Student: The target is a bacterial DUF2283 domain-containing protein: MNVRYDKEGDILYILSSEGPVKDTVEVGEDVFLEIGENNEIVGIEIWQARKNVFIELIRYIEDIKNSVEHKIAG

The starting antibody Fv is: VH: EVKLLESGGGLVQPGGSQKLSCAASGFTFSDYWMSWVRQAPGKGLEWIGEIRPDGSSANYTPSLKDKFIISRDNAKNTLYLQMSKVRSEDTALYYCARTEYHALAYWGQGTTLTVSS VL: DIVMTQAAFSNPVTLGTSASISCRSSKSVEHFFRGDQLYWYLQKPGQSPQLLIYQASNRASGVPDRFSSSGSGTDFTLRISRVEAEDVGVYYCAQNKYRRWTFGGGTKLEIK

Predicted structure:
Amino acid sequence: MNVRYDKEGDILYILSSEGPVKDTVEVGEDVFLEIGENNEIVGIEIWQARKNVFIELIRYIEDIKNSVEHKIAG
Amino acid sequence: EVKLLESGGGLVQPGGSQKLSCAASGFTFSDYWMSWVRQAPGKGLEWIGEIRPDGSSANYTPSLKDKFIISRDNAKNTLYLQMSKVRSEDTALYYCARTEYHALAYWGQGTTLTVSS
Amino acid sequence: DIVMTQAAFSNPVTLGTSASISCRSSKSVEHFFRGDQLYWYLQKPGQSPQLLIYQASNRASGVPDRFSSSGSGTDFTLRISRVEAEDVGVYYCAQNKYRRWTFGGGTKLEIK
């Protein structure tokens, strides 16, 4: 699995398999699947990655930190 | 058969407001992004913006975003373009188009807005 | 924004010969998964624009094979073999790499 970030467009690309793209489908707000000739998922695009991915990742990291701090204190 | 029919053009005075409509038929309107594109007399094409299938958000050419509001009524199969504080440079033929991720493949015939001096 | 540049007029051509229309973008229009996001439209006199070429090389439905496009990245050419009288109009290139369409200024096809 290969991950690329387009900083200019604020788009996170996740490559799942190699192959030509036949179709693109929107599966959620700002989330697109790239579909191959055999209906396999070639890749995923997540637009507005700062908002949609990086903020959520930061929240998840803070949750892990808080959980670890609670256990250590307790 | 995909059909798009723009209306609501005509003569408006500078500083005024106008709302254009695009009536859609021949497809499931609520499944598609829709765009507005304009063409000033003797000039090229300028994309104004697009709106999501459910109408929850719109995306605009940055220089135009404070001037236009795109909306839709999926129960009436109608796309709208609201304009405010119109100026002479807003005189143009206004097209609606069905926007697919890959192309602007279906266009209406356009409606003409003329801003008087 | 990505600026698309076209000459306002093509070199005049004789009916039945070939024409070429150039388009240049200020930045690469190449998409990570789908390649070059370059589109060609024809606007015949008094008509709405019609799609000719999508994603740099694919002809839209009903477009004859005498229309083709070549190039990559920032430089593209639409080629029309055996030009017919009905090909008269303005040809626009456009891109939507970041889901924000920009069009070239259009190139008018001239016939001698």

What does the site look like?

Tutor: It is mostly strands, mixing acidic residues such as Asp6, Asp23, Glu26, Glu34 and Glu45 with hydrophobic ones such as Ile11, Tyr13 and Leu15. The antibody's light chain (LC) makes most of the starting contacts, through CDR-L1 and CDR-L3, while its heavy chain (HC) contributes Arg52. Numbering is sequential along each chain. All structures and binding changes here are computed predictions, not measurements.

Student: What does HC Y101P/LC R34L do?

Tutor: It is predicted to leave binding about the same. HC Pro101, like the tyrosine, only grazes the target. LC Arg34 forms salt bridges with target Glu34 and Glu45, whereas leucine rests against target Val21, so hydrophobic contact may offset the lost charge pairs.

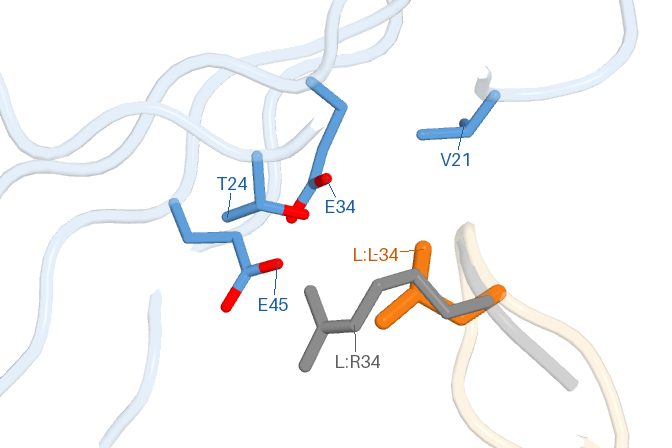
LC R34L near target Val21, Glu34 and Glu45, with the old side chain gray, the new one orange and target residues blue. Here and below, any dashes link polar atoms that lie close in one sampled model; the text goes by what most predictions agree on, which may be fewer bonds.

Student: And HC H102N?

Tutor: Predicted binding hardly moves. Both side chains merely brush target Thr24, and a little extra LC packing elsewhere brings no clear benefit.

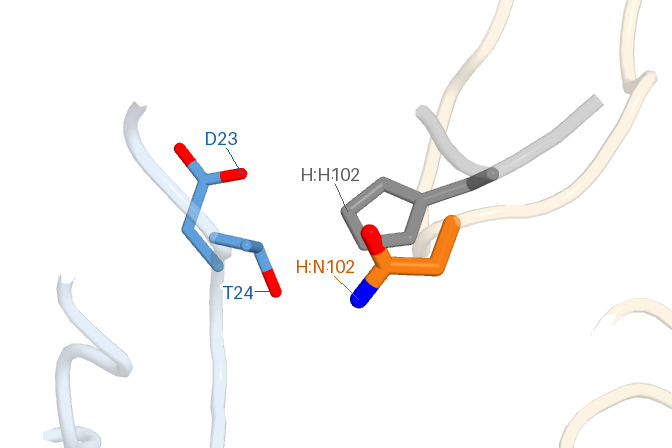
HC H102N beside target Asp23 and Thr24.

Student: What about LC F32L?

Tutor: No real change in binding is predicted. Phenylalanine lies against target Arg4 and Tyr13, and leucine against Tyr13 and Leu15, so the ring seems dispensable.

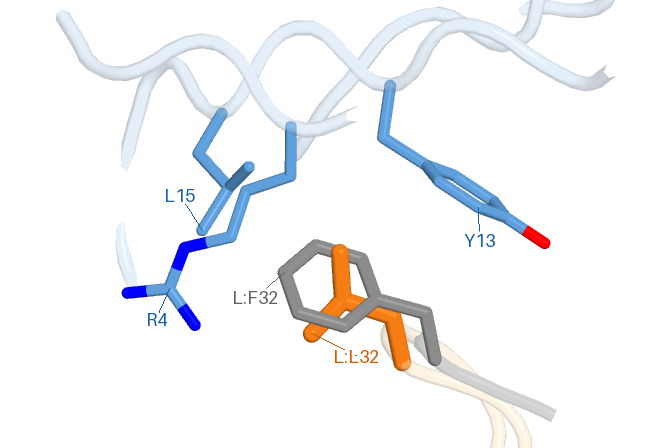
LC F32L with target Arg4, Tyr13 and Leu15.

Student: How does HC R52K/LC K97H fare?

Tutor: Binding is expected to hold steady. HC Lys52 preserves the positive charge and the salt bridge to target Glu26, while LC position 97 stays at the fringe, near target Asp6.

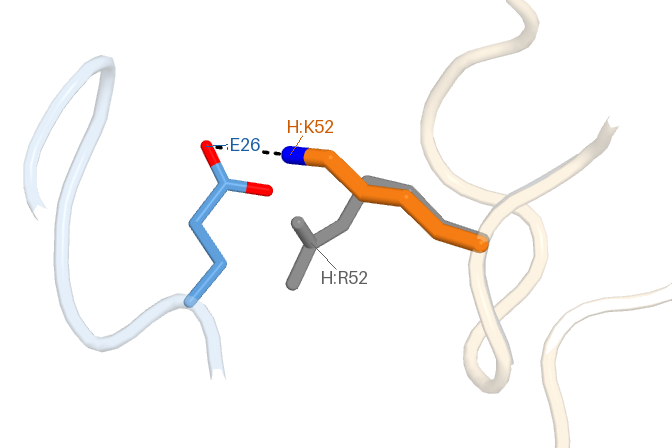
HC R52K beside target Glu26, with the old binder laid onto the new pose.

Student: What happens with LC Y98A?

Tutor: That mutation is predicted to diminish binding. The tyrosine hydrogen-bonds to target Asp6 and nestles against Glu8, Gly9 and Ile11. Alanine lacks both ring and hydroxyl, which probably explains the loss, though the variant cannot be placed reliably on the target.

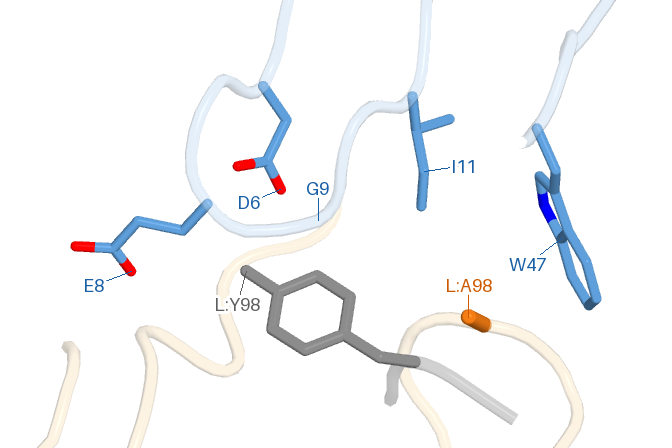
LC Y98A with target Asp6, Glu8, Gly9 and Ile11.

Student: And LC F32M/F33V?

Tutor: The pair is predicted to be neutral. LC Met32 retains target Arg4 and Tyr13 and adds Tyr5 and Asp6. LC Val33 keeps the phenylalanine's contacts with target Tyr13, Leu15 and Glu34, but trades Gly43, Ile44 and Glu45 for Val42. Other nonpolar side chains apparently fit this patch.

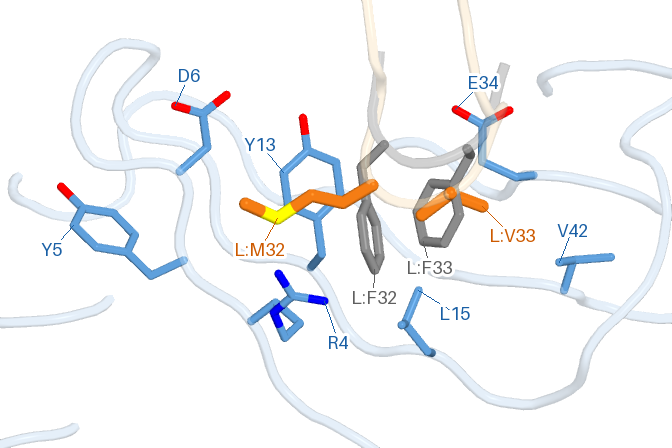
LC F32M/F33V among target Arg4, Tyr13, Leu15 and Val42.

Student: What of HC Y101R/LC F32Y?

Tutor: Modelled binding stays level. HC Arg101 leans more closely on target Thr24 than the tyrosine does, and LC Tyr32 meets the same target Arg4 and Tyr13, with no evident role for its hydroxyl.

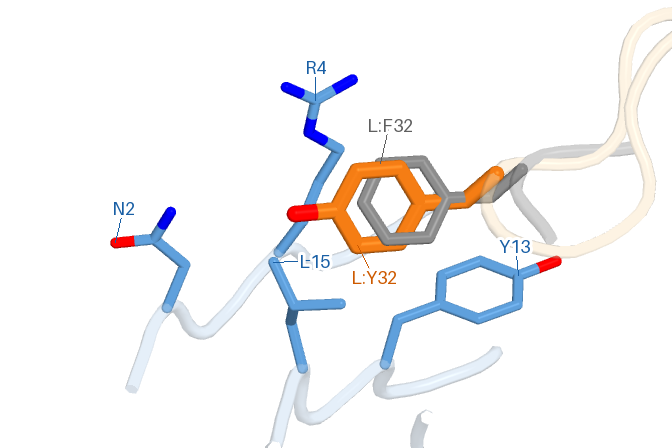
LC F32Y near target Arg4 and Tyr13.

Student: How about HC Y101T/LC F33E?

Tutor: Diminished binding is predicted, with no dependable pose. HC Tyr101 has little contact to lose, so suspicion falls on LC Glu33, which would replace a well-packed ring with negative charge near target Glu34 and Glu45. Neither mutation is tested alone, however.

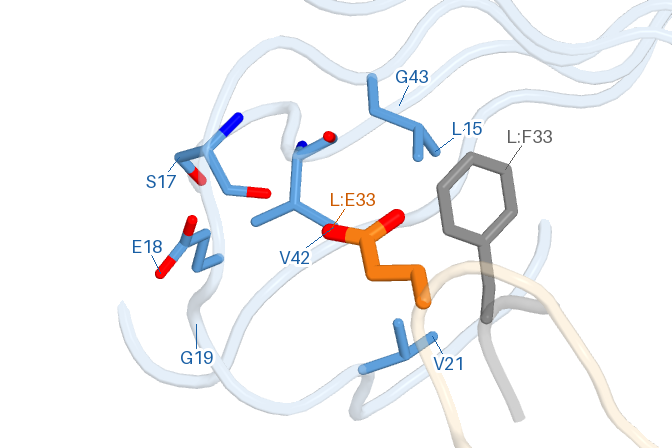
LC F33E with target Leu15, Val21, Val42 and Gly43.

Student: What does HC Y101N/H102Y give?

Tutor: Predicted binding is much the same, so the start remains the running best. HC Asn101 skims target Lys22. HC Tyr102, unlike the histidine, lies along target Val21 through Thr24, hydrogen-bonding to the Asp23 backbone, Thr24 and Glu34. The contacts do not explain why this brings no gain.

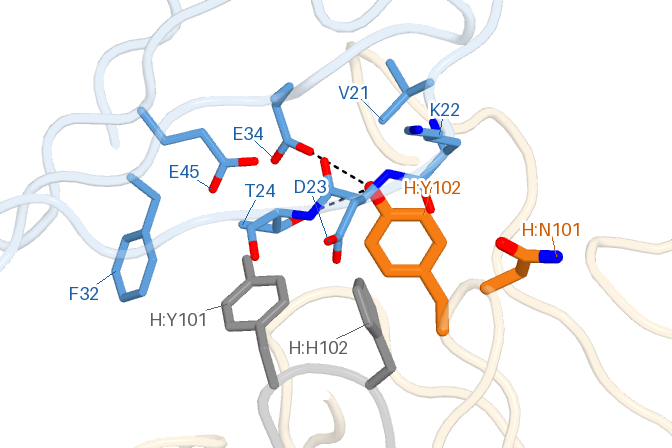
HC Y101N/H102Y with target Val21 through Thr24 and Glu34.

Student: And HC R52N/LC Q55Y?

Tutor: This variant is predicted to boost binding and becomes the running best. HC Asn52 replaces the salt bridge to target Glu26 with a hydrogen bond. LC Tyr55 hydrogen-bonds to the target Val21 backbone, where glutamine has no lasting contact. New hydrogen bonds also join HC Trp33 to the target Thr24 backbone, and HC Tyr101 to target Glu37 and the Lys22 backbone. The antibody may sit better along this stretch, but neither mutation can take sole credit.

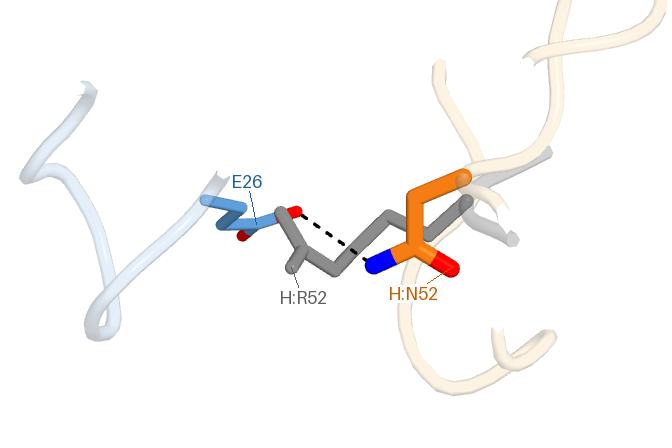
HC R52N beside target Glu26, with the old binder laid onto the new pose.

Student: From there, what does HC H102S/LC Y98R do?

Tutor: It is predicted to diminish binding sharply, and its pose is uncertain. In the running best, HC His102 hydrogen-bonds to target Thr24 and Glu34, which serine may be too short to reach. Arginine could pair with target Asp6, but probably cannot copy the fit of LC Tyr98 against target Gly9 and Ile11. Either mutation could be responsible.

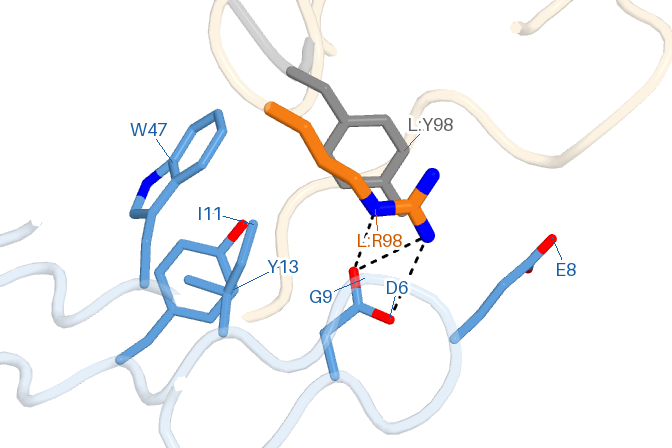
LC Y98R with target Asp6, Gly9 and Ile11.

Student: What about HC S57Y?

Tutor: Expected binding is essentially unchanged. Serine hardly reaches target Glu26, while tyrosine rests on target Glu26 and Phe32. HC Asn52 loses its hydrogen bond, however, perhaps cancelling the benefit.

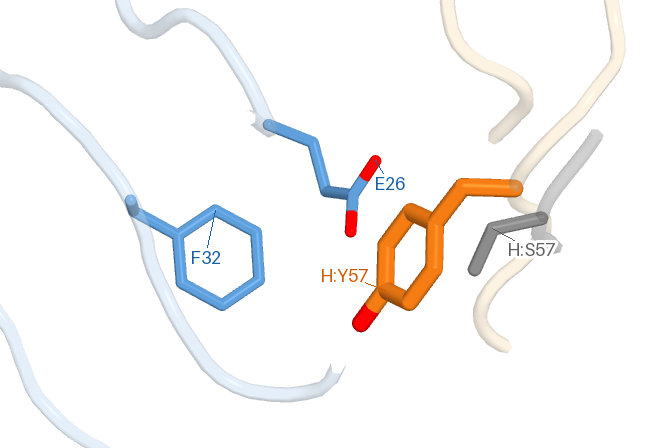
HC S57Y near target Glu26 and Phe32.

Student: And HC P53K/LC F33L?

Tutor: A boost in binding is predicted, and both mutations join the running best. HC Lys53 forms a salt bridge with target Asp23, where proline makes no stable contact. LC Leu33 keeps most of the phenylalanine's packing, losing target Ile14 and Ile44. Elsewhere, HC Glu100 pairs with target Lys22, and LC Tyr55 settles against target Val21. The added charge pairs are a plausible cause, though the mutations are not separated.

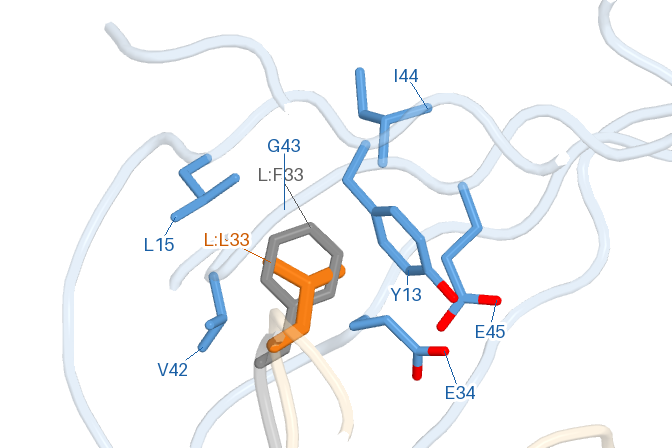
LC F33L among target Tyr13, Leu15, Glu34 and Gly43.

Student: How does HC Y101W/LC Y98I fare?

Tutor: Predicted binding is greatly diminished, with no trustworthy pose. HC Tyr101 lies against target Val21 and Lys22 and hydrogen-bonds to Glu37, an arrangement bulkier tryptophan may upset. The LC Ile98 side chain cannot hydrogen-bond to target Asp6. Both losses may matter.

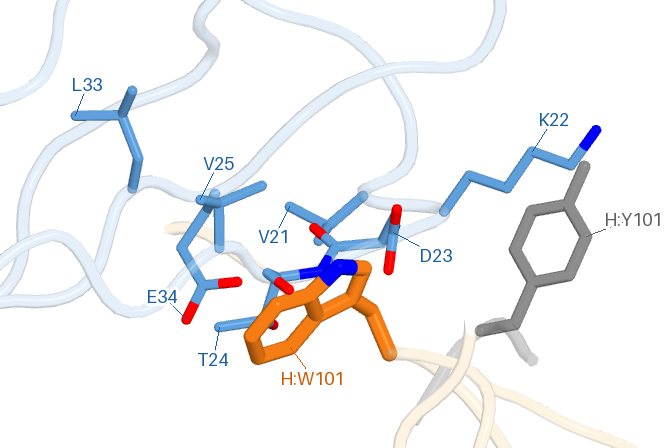
HC Y101W near target Val21 through Val25, with the variant laid onto the earlier design's pose.

Student: What happens with HC D31Y/N52H?

Tutor: The pair is predicted to diminish binding markedly. HC Tyr31 gives up the aspartate's faint contact with target Asp23, while HC His52 still hydrogen-bonds to target Glu26. The salt bridge between HC Glu100 and target Lys22 disappears, but these changes hardly explain so large a drop.

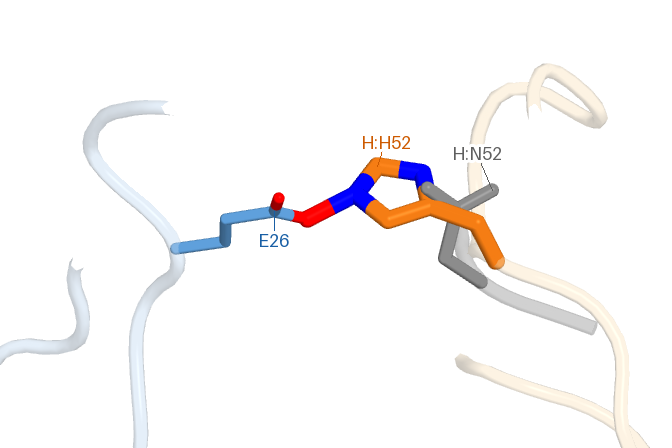
HC N52H beside target Glu26, with the old binder laid onto the new pose.

Student: And HC H102N on the present running best?

Tutor: Here it is predicted to boost binding, and it is kept. Asparagine retains the histidine's hydrogen bond to target Thr24 but not to Glu34. LC His31, Leu33 and Arg34 gain packing against target Glu45, Ile44 and Glu34, respectively, although LC Leu33 leaves target Glu45 and HC Glu100 loses its salt bridge. A smaller residue may let CDR-L1 settle better. The same mutation is neutral in the starting design, so context appears to matter.

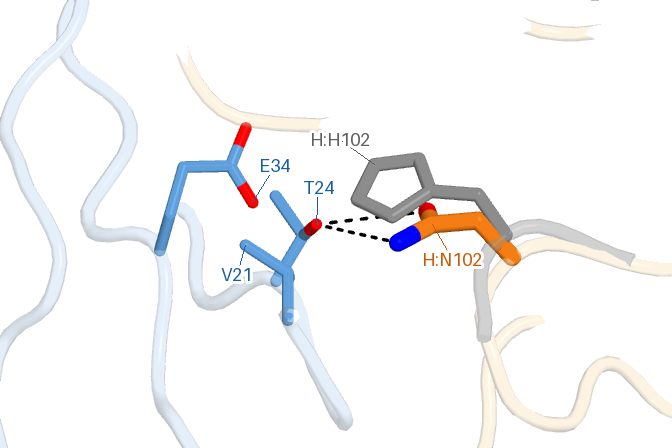
HC H102N with target Val21, Thr24 and Glu34.

Student: What does LC K27R do?

Tutor: It is predicted to leave binding as it is. Either positive side chain lies against target Glu8 and forms a salt bridge with it, and the lysine stays.

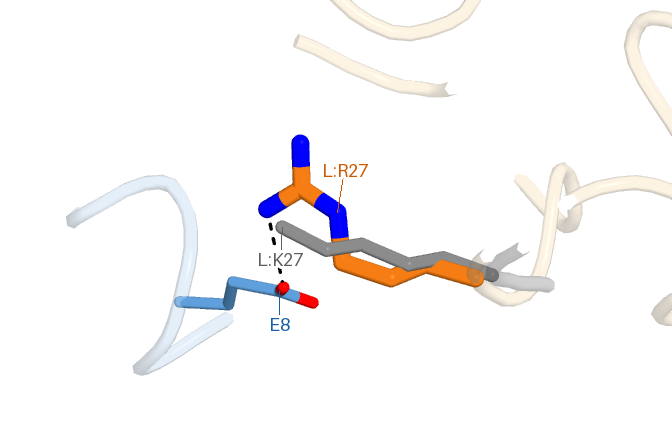
LC K27R beside target Glu8.

Student: Which design is best overall?

Tutor: The one carrying HC R52N/P53K/H102N and LC F33L/Q55Y. Together these are predicted to boost binding greatly over the start, with a confidently modelled interface. Its sequence is: VH: EVKLLESGGGLVQPGGSQKLSCAASGFTFSDYWMSWVRQAPGKGLEWIGEINKDGSSANYTPSLKDKFIISRDNAKNTLYLQMSKVRSEDTALYYCARTEYNALAYWGQGTTLTVSS VL: DIVMTQAAFSNPVTLGTSASISCRSSKSVEHFLRGDQLYWYLQKPGQSPQLLIYYASNRASGVPDRFSSSGSGTDFTLRISRVEAEDVGVYYCAQNKYRRWTFGGGTKLEIK

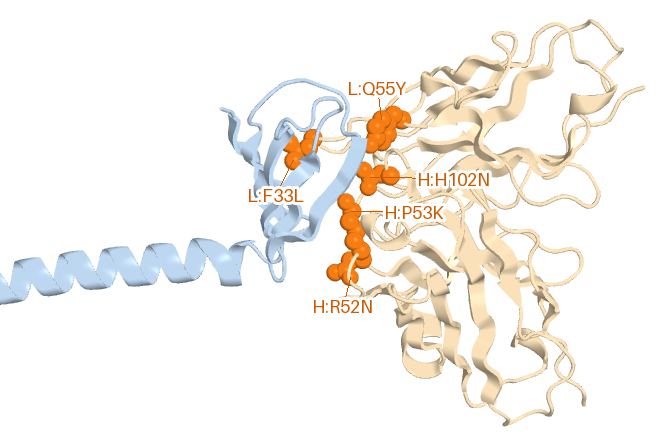
The final complex, with the target pale blue, the binder pale orange and side chains that differ from the start as orange spheres.

Student: So what does this target want from a binder?

Tutor: The predictions favor tyrosine at LC 98, against target Asp6, Gly9 and Ile11, and hydrophobic side chains, not necessarily aromatic, at LC 32 and 33 over target Tyr13 and Leu15. Along target Val21 through Thr24, they favor hydrogen bonds from LC Tyr55 and HC Trp33, Tyr101 and a compact Asn102. The target's acids suit positive or polar partners: HC Lys53 for Asp23, HC Asn52 for Glu26, lysine or arginine at LC 27 for Glu8, and LC Arg34 for Glu34 and Glu45, though leucine is tolerated there in one paired variant.

Above all, they argue against replacing LC Tyr98, since every variant that does so fares worse. With less certainty, because the evidence comes from paired mutations, they also disfavor an acid at LC 33 and the combination HC D31Y/N52H.